Designing an antibody Fv against a phage protein

The target is a small phage protein, and the binder is an antibody Fv with a heavy and a light chain. All structures here are computed, and every verdict on binding is a prediction drawn from the modelled interface rather than a measurement.

Target sequence: MSQDLLQVIKKAAMDAVETSNPMMIAFGTIESLNPLVVYIEQKASFDEFFLIQTETFKRYTDKKIGDKLVLIRMQGGQQYLILDRM

Starting design: VH: DVQLQESGPSLVKPSQTLSLTCSVTGDSITNLFWSWIRKFPGNRLEYMGYVDTDGGTKYNPSLKSRISITRDTSKNQYYLDLNSVTTEDTATYYCANLQLEYWGQGTLVTVSA VL: DIVLTQSPATLSVTPGNSVSLSCRASQSVKKLLHWYQQKSHESPRLLIKYADQLESGIPSRFRGRGRGTRFRLSINSVETEDFGMYFCQQRGTFPFTFGGGTKLEIK

Co-folded model of the target and the binder:
């Protein structure tokens, strides 16, 4: 098999994955608590419509503006799961 | 500061496609979500849809498959295409960011034979 | 779709008096509700985000309150530049729907 053909196939596969908006780790900072609004670094602020919260995260009583969060951008890019505080 | 400006025809005939451009300055369109909103005669506002930071879209079901929102990141512009228009699509069309903090000036589009 | 009912449809007021505008949602939108002002021949202007957060540059005579299904916008000591249309918008459920508006006019 030609190495050129293999490279074309690999490139096409990577392009297909990238356009599917795969899951990726993101980082954010709490901007507001009621409602929850999170600034996702180098993107934008997202409110609760775009955020998925775990019951564990919801139950934290000591959340504050400025807290750093680890998030997962869900496949398709439309929502972020809050994984936990950093 | 982010500024937005709508452009496109002011008159469109029924059954044609309404096509508008929003030119964005002061930030890259890849950094934010961008919206189209329209205001009908009689002061009724309708949120039409948005395009996200990765080019994905979400459309108001009331527009069914007639709506398309696209962008050209090299020109820092995003677009509205509304197919098969009728006189009921006569409205002032606005571009805005997702949170509707920044609005264009609006452009009146009349759909008339 | 979530229906937002604004009342009254028209509110006449003498400048200097205070007013309160109502917005009711057909189901809970938590605090994901915004208020906009639109004057004749202008684009809408965001006044209040998330029910009660005053947008930067908006005078402090504007106040929002509410959560769930019932919201109010108050304007203390209405000024002549405040006359125009006021819309609420919910952002809890897509599509993000608007209320029918309240016209604030001079008495």
């Amino acid at each position: 098999m030609s190495q050129d053909l293999l490279q074309v196939i690999k490139k096409a596969a990577m392009d297909a994955v990238e356009t599917s908006n795969p899951m990726m780790i993101a980082f954010g900072t709490i901007e507001s608590l009621n409602p929850l609004v999170v600034y996702i670094e180098q993107k934008a602020s997202f409110d609760e419509f775009f955020l998925i919260q775990t019951e564990t995260f919801k139950r934290y009583t000591d959340k504050k503006i400025g807290d750093k969060l680890v998030l997962i951008r869900m496949q398709g890019g439309q929502q972020y799961l809050i994984l936990d505080r950093m | 500061d982010v500024q937005l400006q709508e452009s496109g025809p002011s008159l469109v005939k029924p059954s044609q496609t309404l096509s508008l451009t929003c030119s964005v300055t002061g930030d890259s369109i890849t950094n934010l979500f961008w919206s189209w909103i329209r205001k009908f005669p009689g002061n009724r506002l309708e949120y039409m849809g948005y395009v996200d930071t990765d080019g994905g879209t979400k459309y108001n079901p009331s527009l069914k498959s007639r709506i398309s929102i696209t962008r050209d990141t090299s020109k820092n512009q995003y677009y509205l295409d509304l197919n098969s228009v009728t006189t009921e699509d006569t409205a002032t069309y606005y571009c805005a960011n997702l949170q509707l903090e920044y609005w264009g000036q609006g452009t009146l589009v009349t759909v008339s034979a | 779709d979530i229906v937002l009912t604004q009342s009254p449809a028209t509110l006449s007021v003498t400048p200097g008096n205070s007013v309160s505008l109502s917005c009711r949602a057909s189901q809970s939108v938590k605090k994901l509700l915004h208020w906009y002002q639109q004057k004749s021949h202008e684009s809408p202007r965001l006044l209040i985000k998330y029910a009660d957060q005053l947008e930067s540059g908006i005078p402090s005579r504007f106040r929002g309150r509410g959560r769930g299904t019932r919201f109010r916008l108050s304007i203390n000591s209405v000024e002549t530049e405040d006359f125009g249309m006021y819309f609420c918008q919910q952002r809890g459920t897509f599509p993000f729907t608007f209320g029918g508006g309240t016209k604030l006019e001079i008495k």

The site centres on the target's stretch from Ala44 to Phe50, where a strand leads into a short helix. In the starting design, the heavy chain meets Phe46, Phe50, Arg73 and Gln78, while the light chain meets Pro35, Val37, Asp47 and Phe49.

Binder residues are labelled heavy or light, and unlabelled residues belong to the target. Numbering runs sequentially along each chain, without an antibody numbering scheme. Each candidate is made from, and compared with, the reference: the best design so far.

1. The first candidate changes heavy tyrosine 50 to asparagine, and predicted affinity about matches the reference. The small amide preserves the tyrosine's hydrogen bond to Gln78, and heavy Asp52 and heavy Lys58 now rest against that residue too. Light Lys31 and light Gln53 lose their hydrogen bonds, so gains and losses may cancel. The reference stands.

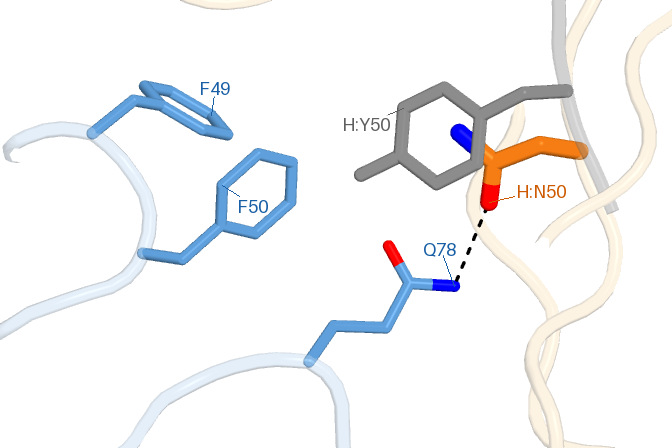
Heavy tyrosine 50 to asparagine near Phe49, Phe50 and Gln78, with the old side chain gray, the new one orange and target residues blue. Each close-up shows one of several predicted models, with close polar atoms joined by dashes; a bond that most other predictions lack is treated as absent in the text.

2. Here light glutamine 53 to arginine keeps predicted binding steady. The longer side chain, in CDR-L2, retains the hydrogen bond to Ser32 and also reaches the backbone of Asn34. Light Lys31 loses its own bond to that backbone, which suggests an exchange of donors with no net benefit. The substitution is not kept.

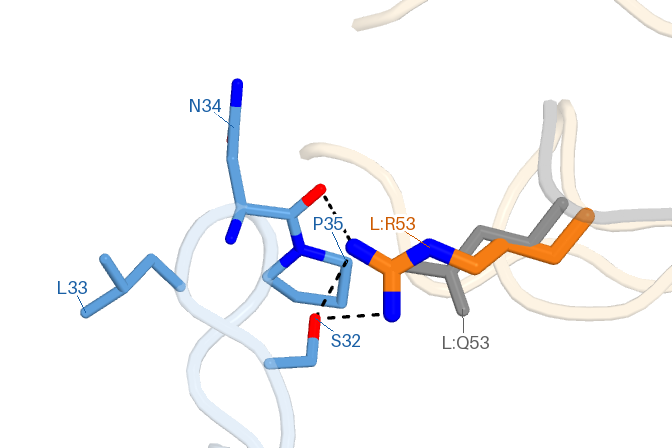
Light glutamine 53 to arginine beside Ser32, Leu33, Asn34 and Pro35.

3. The light glutamine 53 to threonine candidate is predicted to bind much like the reference. The shorter threonine gives up the bond to Ser32 and finds no lasting partner. That bond seems to be worth little, as is common where water can serve equally well. The reference is unchanged.

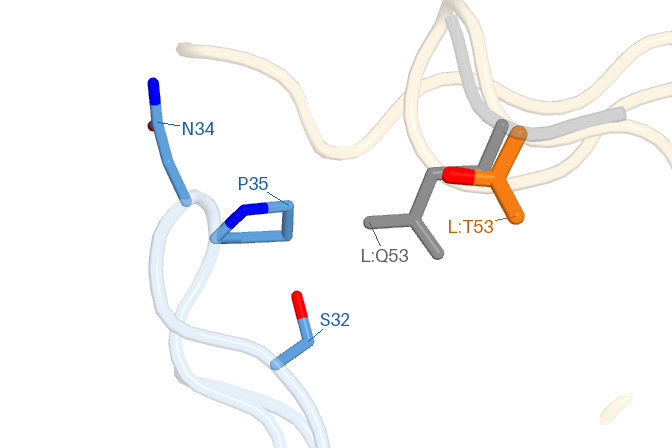
Light glutamine 53 to threonine with Ser32, Asn34 and Pro35.

4. It would seem that heavy phenylalanine 33 to leucine, with light leucine 32 to phenylalanine, leaves predicted affinity lower. Heavy Leu33 still meets Phe46 and Phe50, though without an aromatic face. The light-chain ring keeps Pro35 and Asp47 and adds Glu48, which also forms a salt bridge with light Lys30. However, light Lys31 lets go of Asn34, and light Gln53 of Ser32. Either substitution could be responsible, and both are dropped.

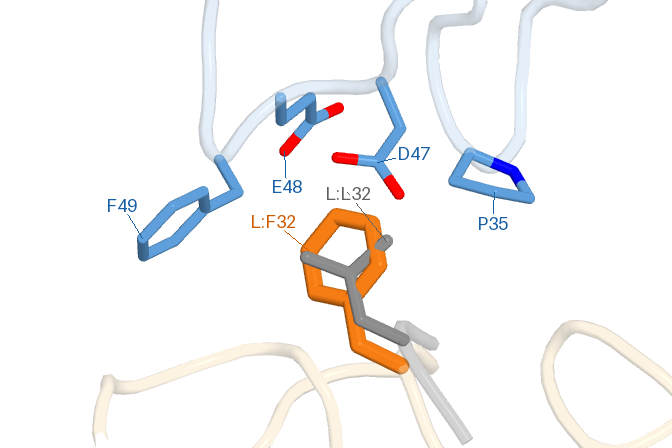
Light leucine 32 to phenylalanine among Pro35, Asp47, Glu48 and Phe49.

5. For light arginine 91 to histidine, the predicted binding outlook is neutral. This CDR-L3 arginine only grazes Asp47 and Phe49, whereas histidine hydrogen-bonds to Asp47 and lies against Phe50. The added contacts bring no evident gain, perhaps because a full positive charge near Asp47 is given up. Arginine stays.

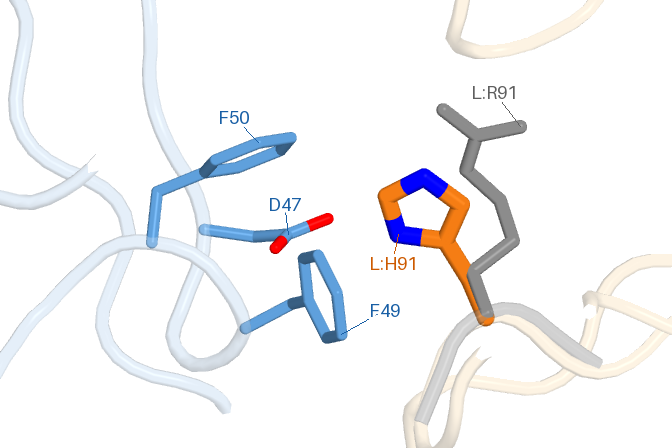
Light arginine 91 to histidine near Asp47, Phe49 and Phe50.

6. In the model, heavy threonine 57 to serine renders the binder no more or less sticky. Both side chains merely brush Gln78, so the missing methyl group probably has little to do. The bond from light Lys31 to the Asn34 backbone disappears, again without apparent cost. Threonine is retained.

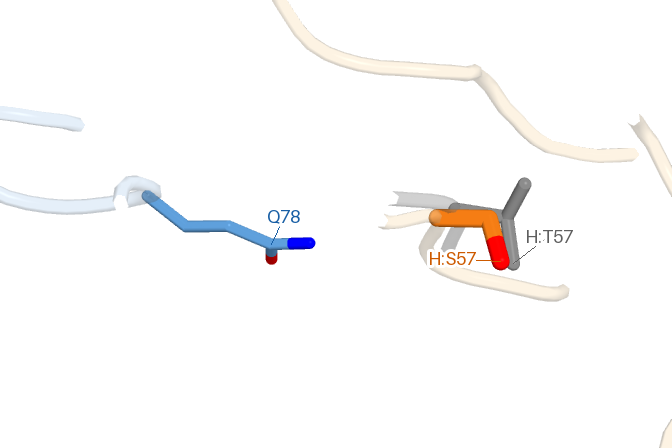
Heavy threonine 57 to serine beside Gln78.

7. With heavy aspartate 54 to glutamate, predicted affinity increases relative to the reference. The aspartate, in CDR-H2, already forms a salt bridge with Arg73. Glutamate keeps that bridge and also packs against Arg73 and Asn21. Its extra methylene plausibly supplies reach and contact surface while preserving the charge. This candidate becomes the reference.

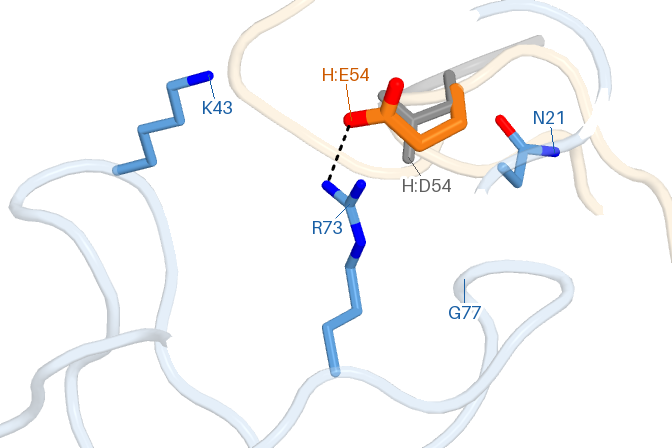
Heavy aspartate 54 to glutamate with Asn21, Lys43, Arg73 and Gly77.

8. Here light tyrosine 50 to threonine lowers predicted binding sharply. The tyrosine covers Pro35 and Val37 and both packs against and hydrogen-bonds to Asp47. With threonine, the complex cannot be modelled reliably. A short, branched side chain presumably cannot span these nonpolar and polar partners as a hydroxyl-bearing ring does. Tyrosine stays.

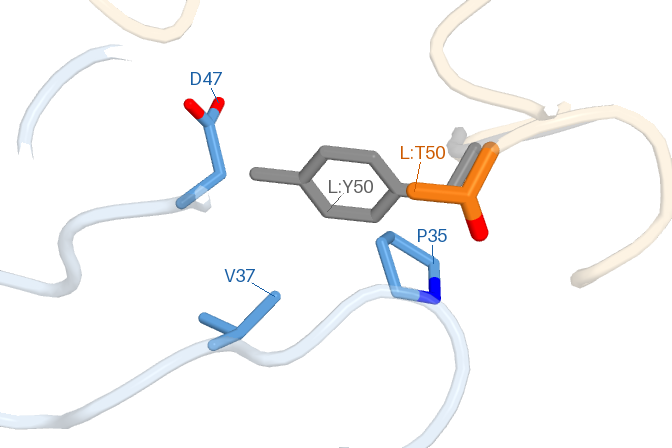
Light tyrosine 50 to threonine, laid onto the earlier design's pose, with Pro35, Val37 and Asp47.

9. The heavy tyrosine 50 to glutamine candidate is a weaker predicted binder than the reference. In the current reference, the tyrosine leans on Gln78 as well as hydrogen-bonding to it, and glutamine preserves only the bond. Lost packing may matter, but asparagine was tolerated in the starting design, so a ring is not strictly required. The contacts do not fully explain the difference, and the substitution is discarded.

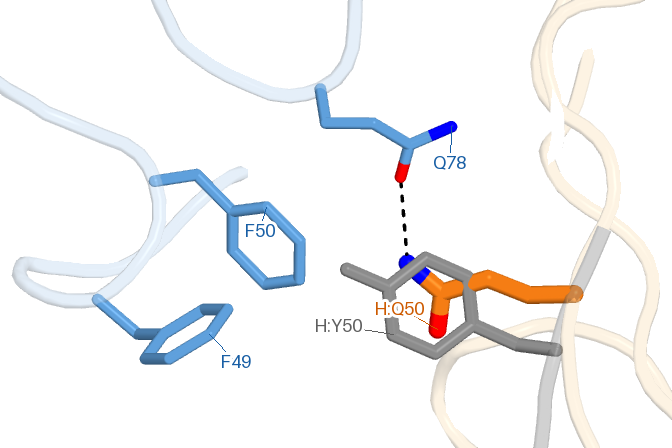
Heavy tyrosine 50 to glutamine near Phe49, Phe50 and Gln78.

10. It would seem that heavy threonine 57 to serine, with light phenylalanine 96 to methionine, leaves predicted affinity far lower. No dependable binding arrangement emerges. The serine was harmless alone in candidate 6, so suspicion falls on the light-chain substitution. Light Phe96 rests against Phe49, and a flexible methionine may be a poor replacement for its flat ring. Neither is kept.

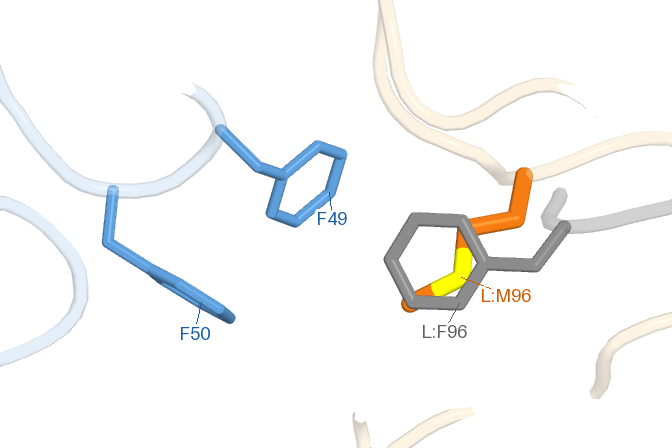
Light phenylalanine 96 to methionine with Phe49 and Phe50.

11. For light tyrosine 50 to leucine, with light threonine 93 to arginine, the predicted outlook is strongly negative. The model cannot place this candidate with confidence. Leucine lacks the ring and hydroxyl that served Pro35, Val37 and Asp47, while arginine puts a large charged group where threonine only skimmed Phe49. Candidate 8 makes the tyrosine's loss a likely cause, though the arginine is untested alone. The reference stands.

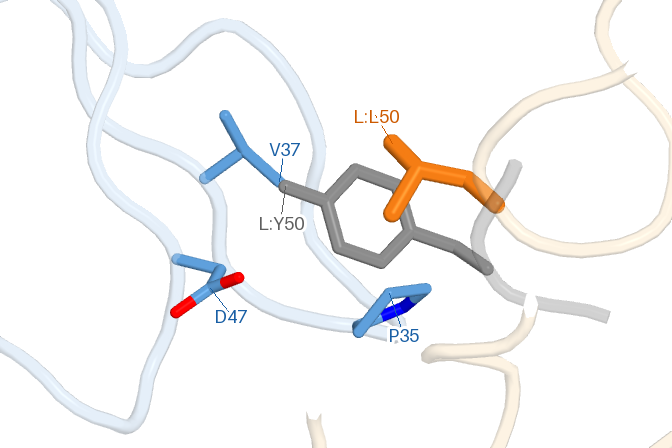
Light tyrosine 50 to leucine beside Pro35, Val37 and Asp47.

12. Heavy asparagine 31 to glutamine, with heavy aspartate 52 to leucine, leaves the binder about as sticky in the model. Position 31 loses its faint contact with Lys43 and Ala44. At position 52, a hydrogen bond to Gln78 gives way to packing on Gly77 and Gln78. Heavy Leu32 gains contact with Lys43 and Phe46, while heavy Glu54 stops packing against Arg73. These exchanges appear to balance, and the pair is not adopted.

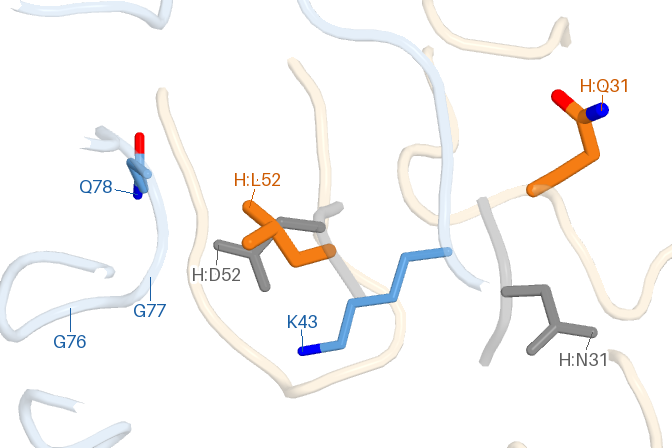
Heavy aspartate 52 to leucine and heavy asparagine 31 to glutamine, with Lys43, Gly76, Gly77 and Gln78.

13. With heavy phenylalanine 33 to tryptophan and light tyrosine 50 to arginine, predicted affinity decreases. Tryptophan keeps Phe46 and Phe50 and extends to Gln78. Arginine still covers Pro35 and Val37 but, despite its opposite charge, does not engage Asp47. Elsewhere, heavy Thr53 gains a bond to Arg73 and light Lys30 a bridge to Glu48, while packing on Ala44 and Asn34 is lost. Losing Asp47 is a plausible cause, but the two substitutions cannot be separated. Both are dropped.

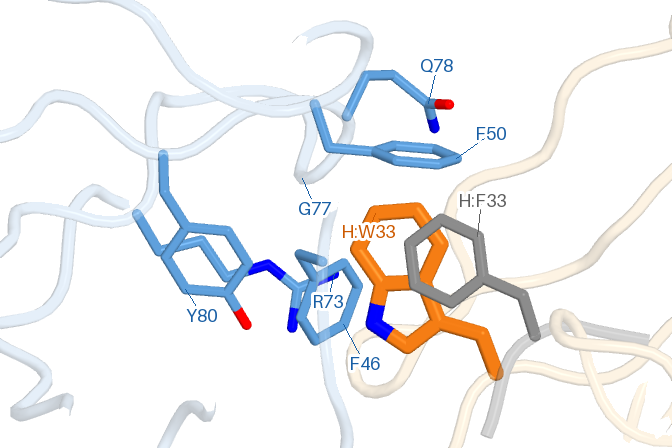
Heavy phenylalanine 33 to tryptophan among Phe46, Phe50, Arg73, Gly77, Gln78 and Tyr80.

14. Here heavy threonine 53 to aspartate raises predicted binding. The threonine has no consistent partner, whereas aspartate forms salt bridges with Lys43 and Arg73. Another carboxylate beside heavy Glu54 evidently suits this basic patch, outweighing the lost packing of heavy Leu32 on Ala44. The new reference carries both heavy Asp53 and heavy Glu54.

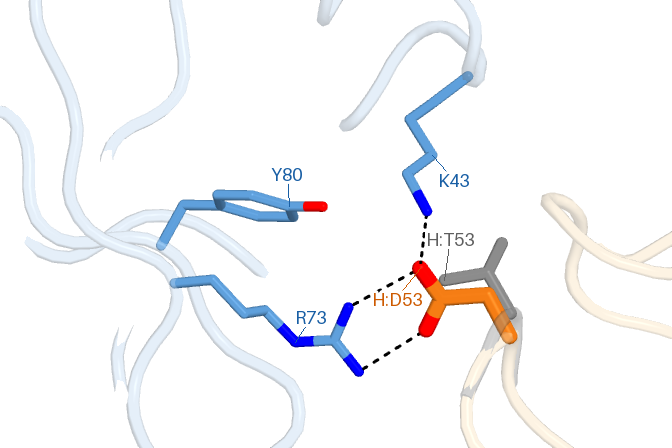
Heavy threonine 53 to aspartate with Lys43, Arg73 and Tyr80.

15. The light aspartate 52 to asparagine candidate is no different from the reference in predicted binding. Neither side chain makes steady contact with the target, so removing this charge probably has little bearing on the interface. Aspartate remains.

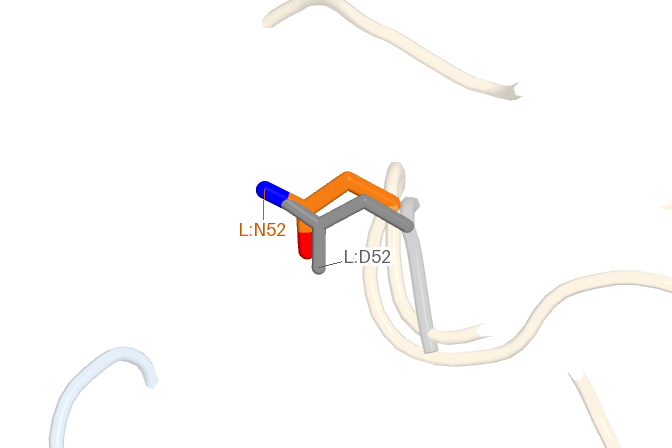
Light aspartate 52 to asparagine, with no target residue close enough to be drawn.

16. It would seem that heavy phenylalanine 33 to isoleucine leaves predicted affinity much lower. The CDR-H1 ring contacts both Phe46 and Phe50, but the shorter, branched isoleucine reaches only Phe46. A new salt bridge from heavy Glu54 to Lys43 does not compensate. Being hydrophobic is apparently not enough here; shape and reach seem to matter too. Phenylalanine stays.

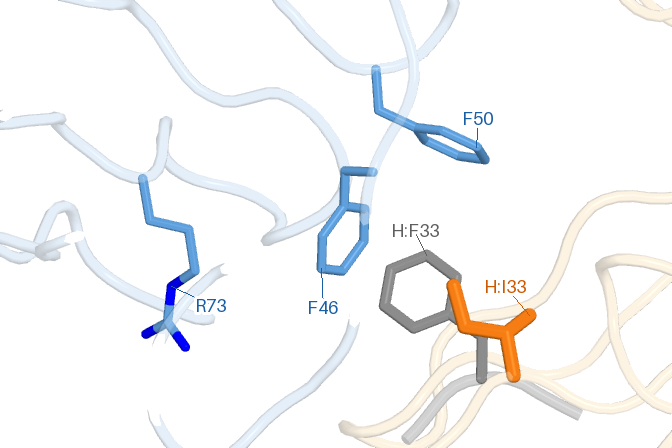
Heavy phenylalanine 33 to isoleucine with Phe46, Phe50 and Arg73.

17. For heavy tyrosine 50 to proline, with heavy aspartate 53 to asparagine, the predicted outlook is strongly negative. No credible pose is found. Proline cannot reproduce the tyrosine's hydrogen bond to Gln78 and may distort the backbone, while asparagine removes the charge that paired with Lys43 and Arg73. Either could do harm, and neither is carried forward.

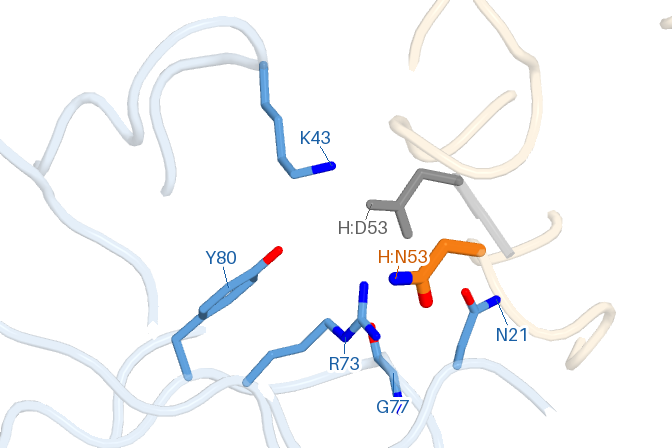
Heavy aspartate 53 to asparagine near Asn21, Lys43, Arg73, Gly77 and Tyr80.

18. In the model, heavy leucine 32 to threonine, with heavy leucine 98 to valine, renders the binder stickier. Position 32 remains marginal, trading a light touch on Lys43 and Ala44 for one on Ala44 and Phe46. Valine, in CDR-H3, keeps the leucine's contact with Phe50. The gains appear elsewhere: heavy Phe33 meets Gln78, heavy Tyr50 meets Phe50, and light Arg91 forms a salt bridge with Asp47. Smaller side chains may let the surfaces settle closer, though neither substitution can be credited alone. Both are kept.

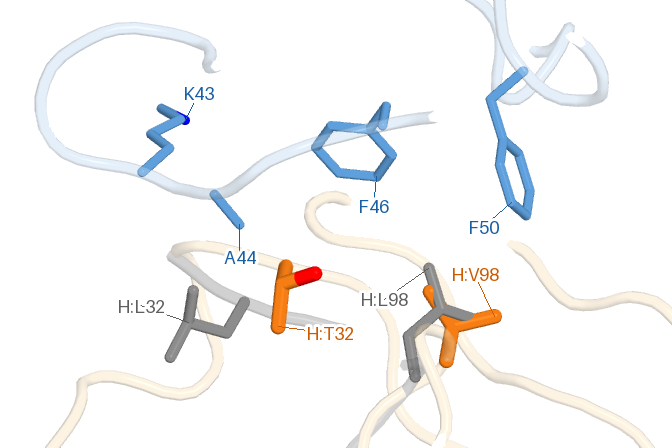
Heavy leucine 98 to valine and heavy leucine 32 to threonine, with Lys43, Ala44, Phe46 and Phe50.

Candidate 18 is the best design overall. It has a confidently modelled interface and is predicted to bind far better than the starting design. It differs from the start by heavy Thr32, Asp53, Glu54 and Val98, with the light chain unchanged.

Final design: VH: DVQLQESGPSLVKPSQTLSLTCSVTGDSITNTFWSWIRKFPGNRLEYMGYVDDEGGTKYNPSLKSRISITRDTSKNQYYLDLNSVTTEDTATYYCANVQLEYWGQGTLVTVSA VL: DIVLTQSPATLSVTPGNSVSLSCRASQSVKKLLHWYQQKSHESPRLLIKYADQLESGIPSRFRGRGRGTRFRLSINSVETEDFGMYFCQQRGTFPFTFGGGTKLEIK

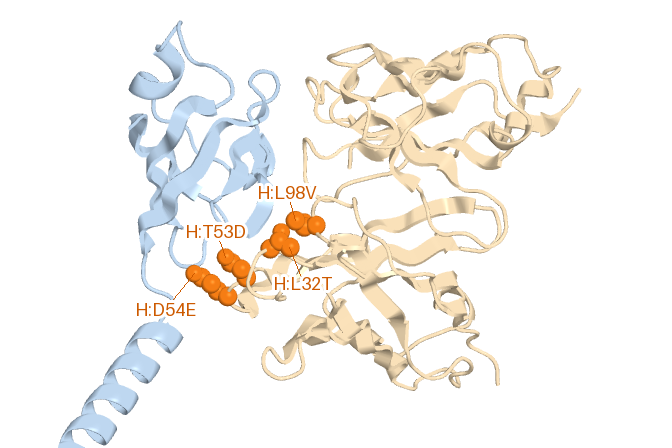
The whole final complex, with the target pale blue, the binder pale orange and the side chains that differ from the start as orange spheres.

Against this target, the predictions favor aromatic packing flanked by matched charges. Phe46 and Phe50 are best served by phenylalanine at heavy 33, and Phe49 by the rings at light 94 and 96, although only the latter was varied. Pro35, Val37 and Asp47 call for tyrosine at light 50, which offers both a broad face and a hydrogen bond. Tyrosine at heavy 50 suits Gln78, with asparagine tolerated in the starting design.

The basic patch of Lys43 and Arg73 favors acids in CDR-H2, specifically aspartate at heavy 53 and the longer glutamate at heavy 54. Threonine at heavy 32 and valine at heavy 98 are favored as a pair, and in their presence light Arg91 bridges to Asp47. Light 52, light 53 and heavy 57 accept the substitutions tried with little predicted effect.

The predictions argue against replacing light Tyr50, giving up the rings at heavy 33 or light 96, and putting glutamine at heavy 50. They also disfavor proline there combined with loss of the charge at heavy 53. An added contact is no guarantee of better predicted binding, especially if it comes at the expense of the central aromatic packing.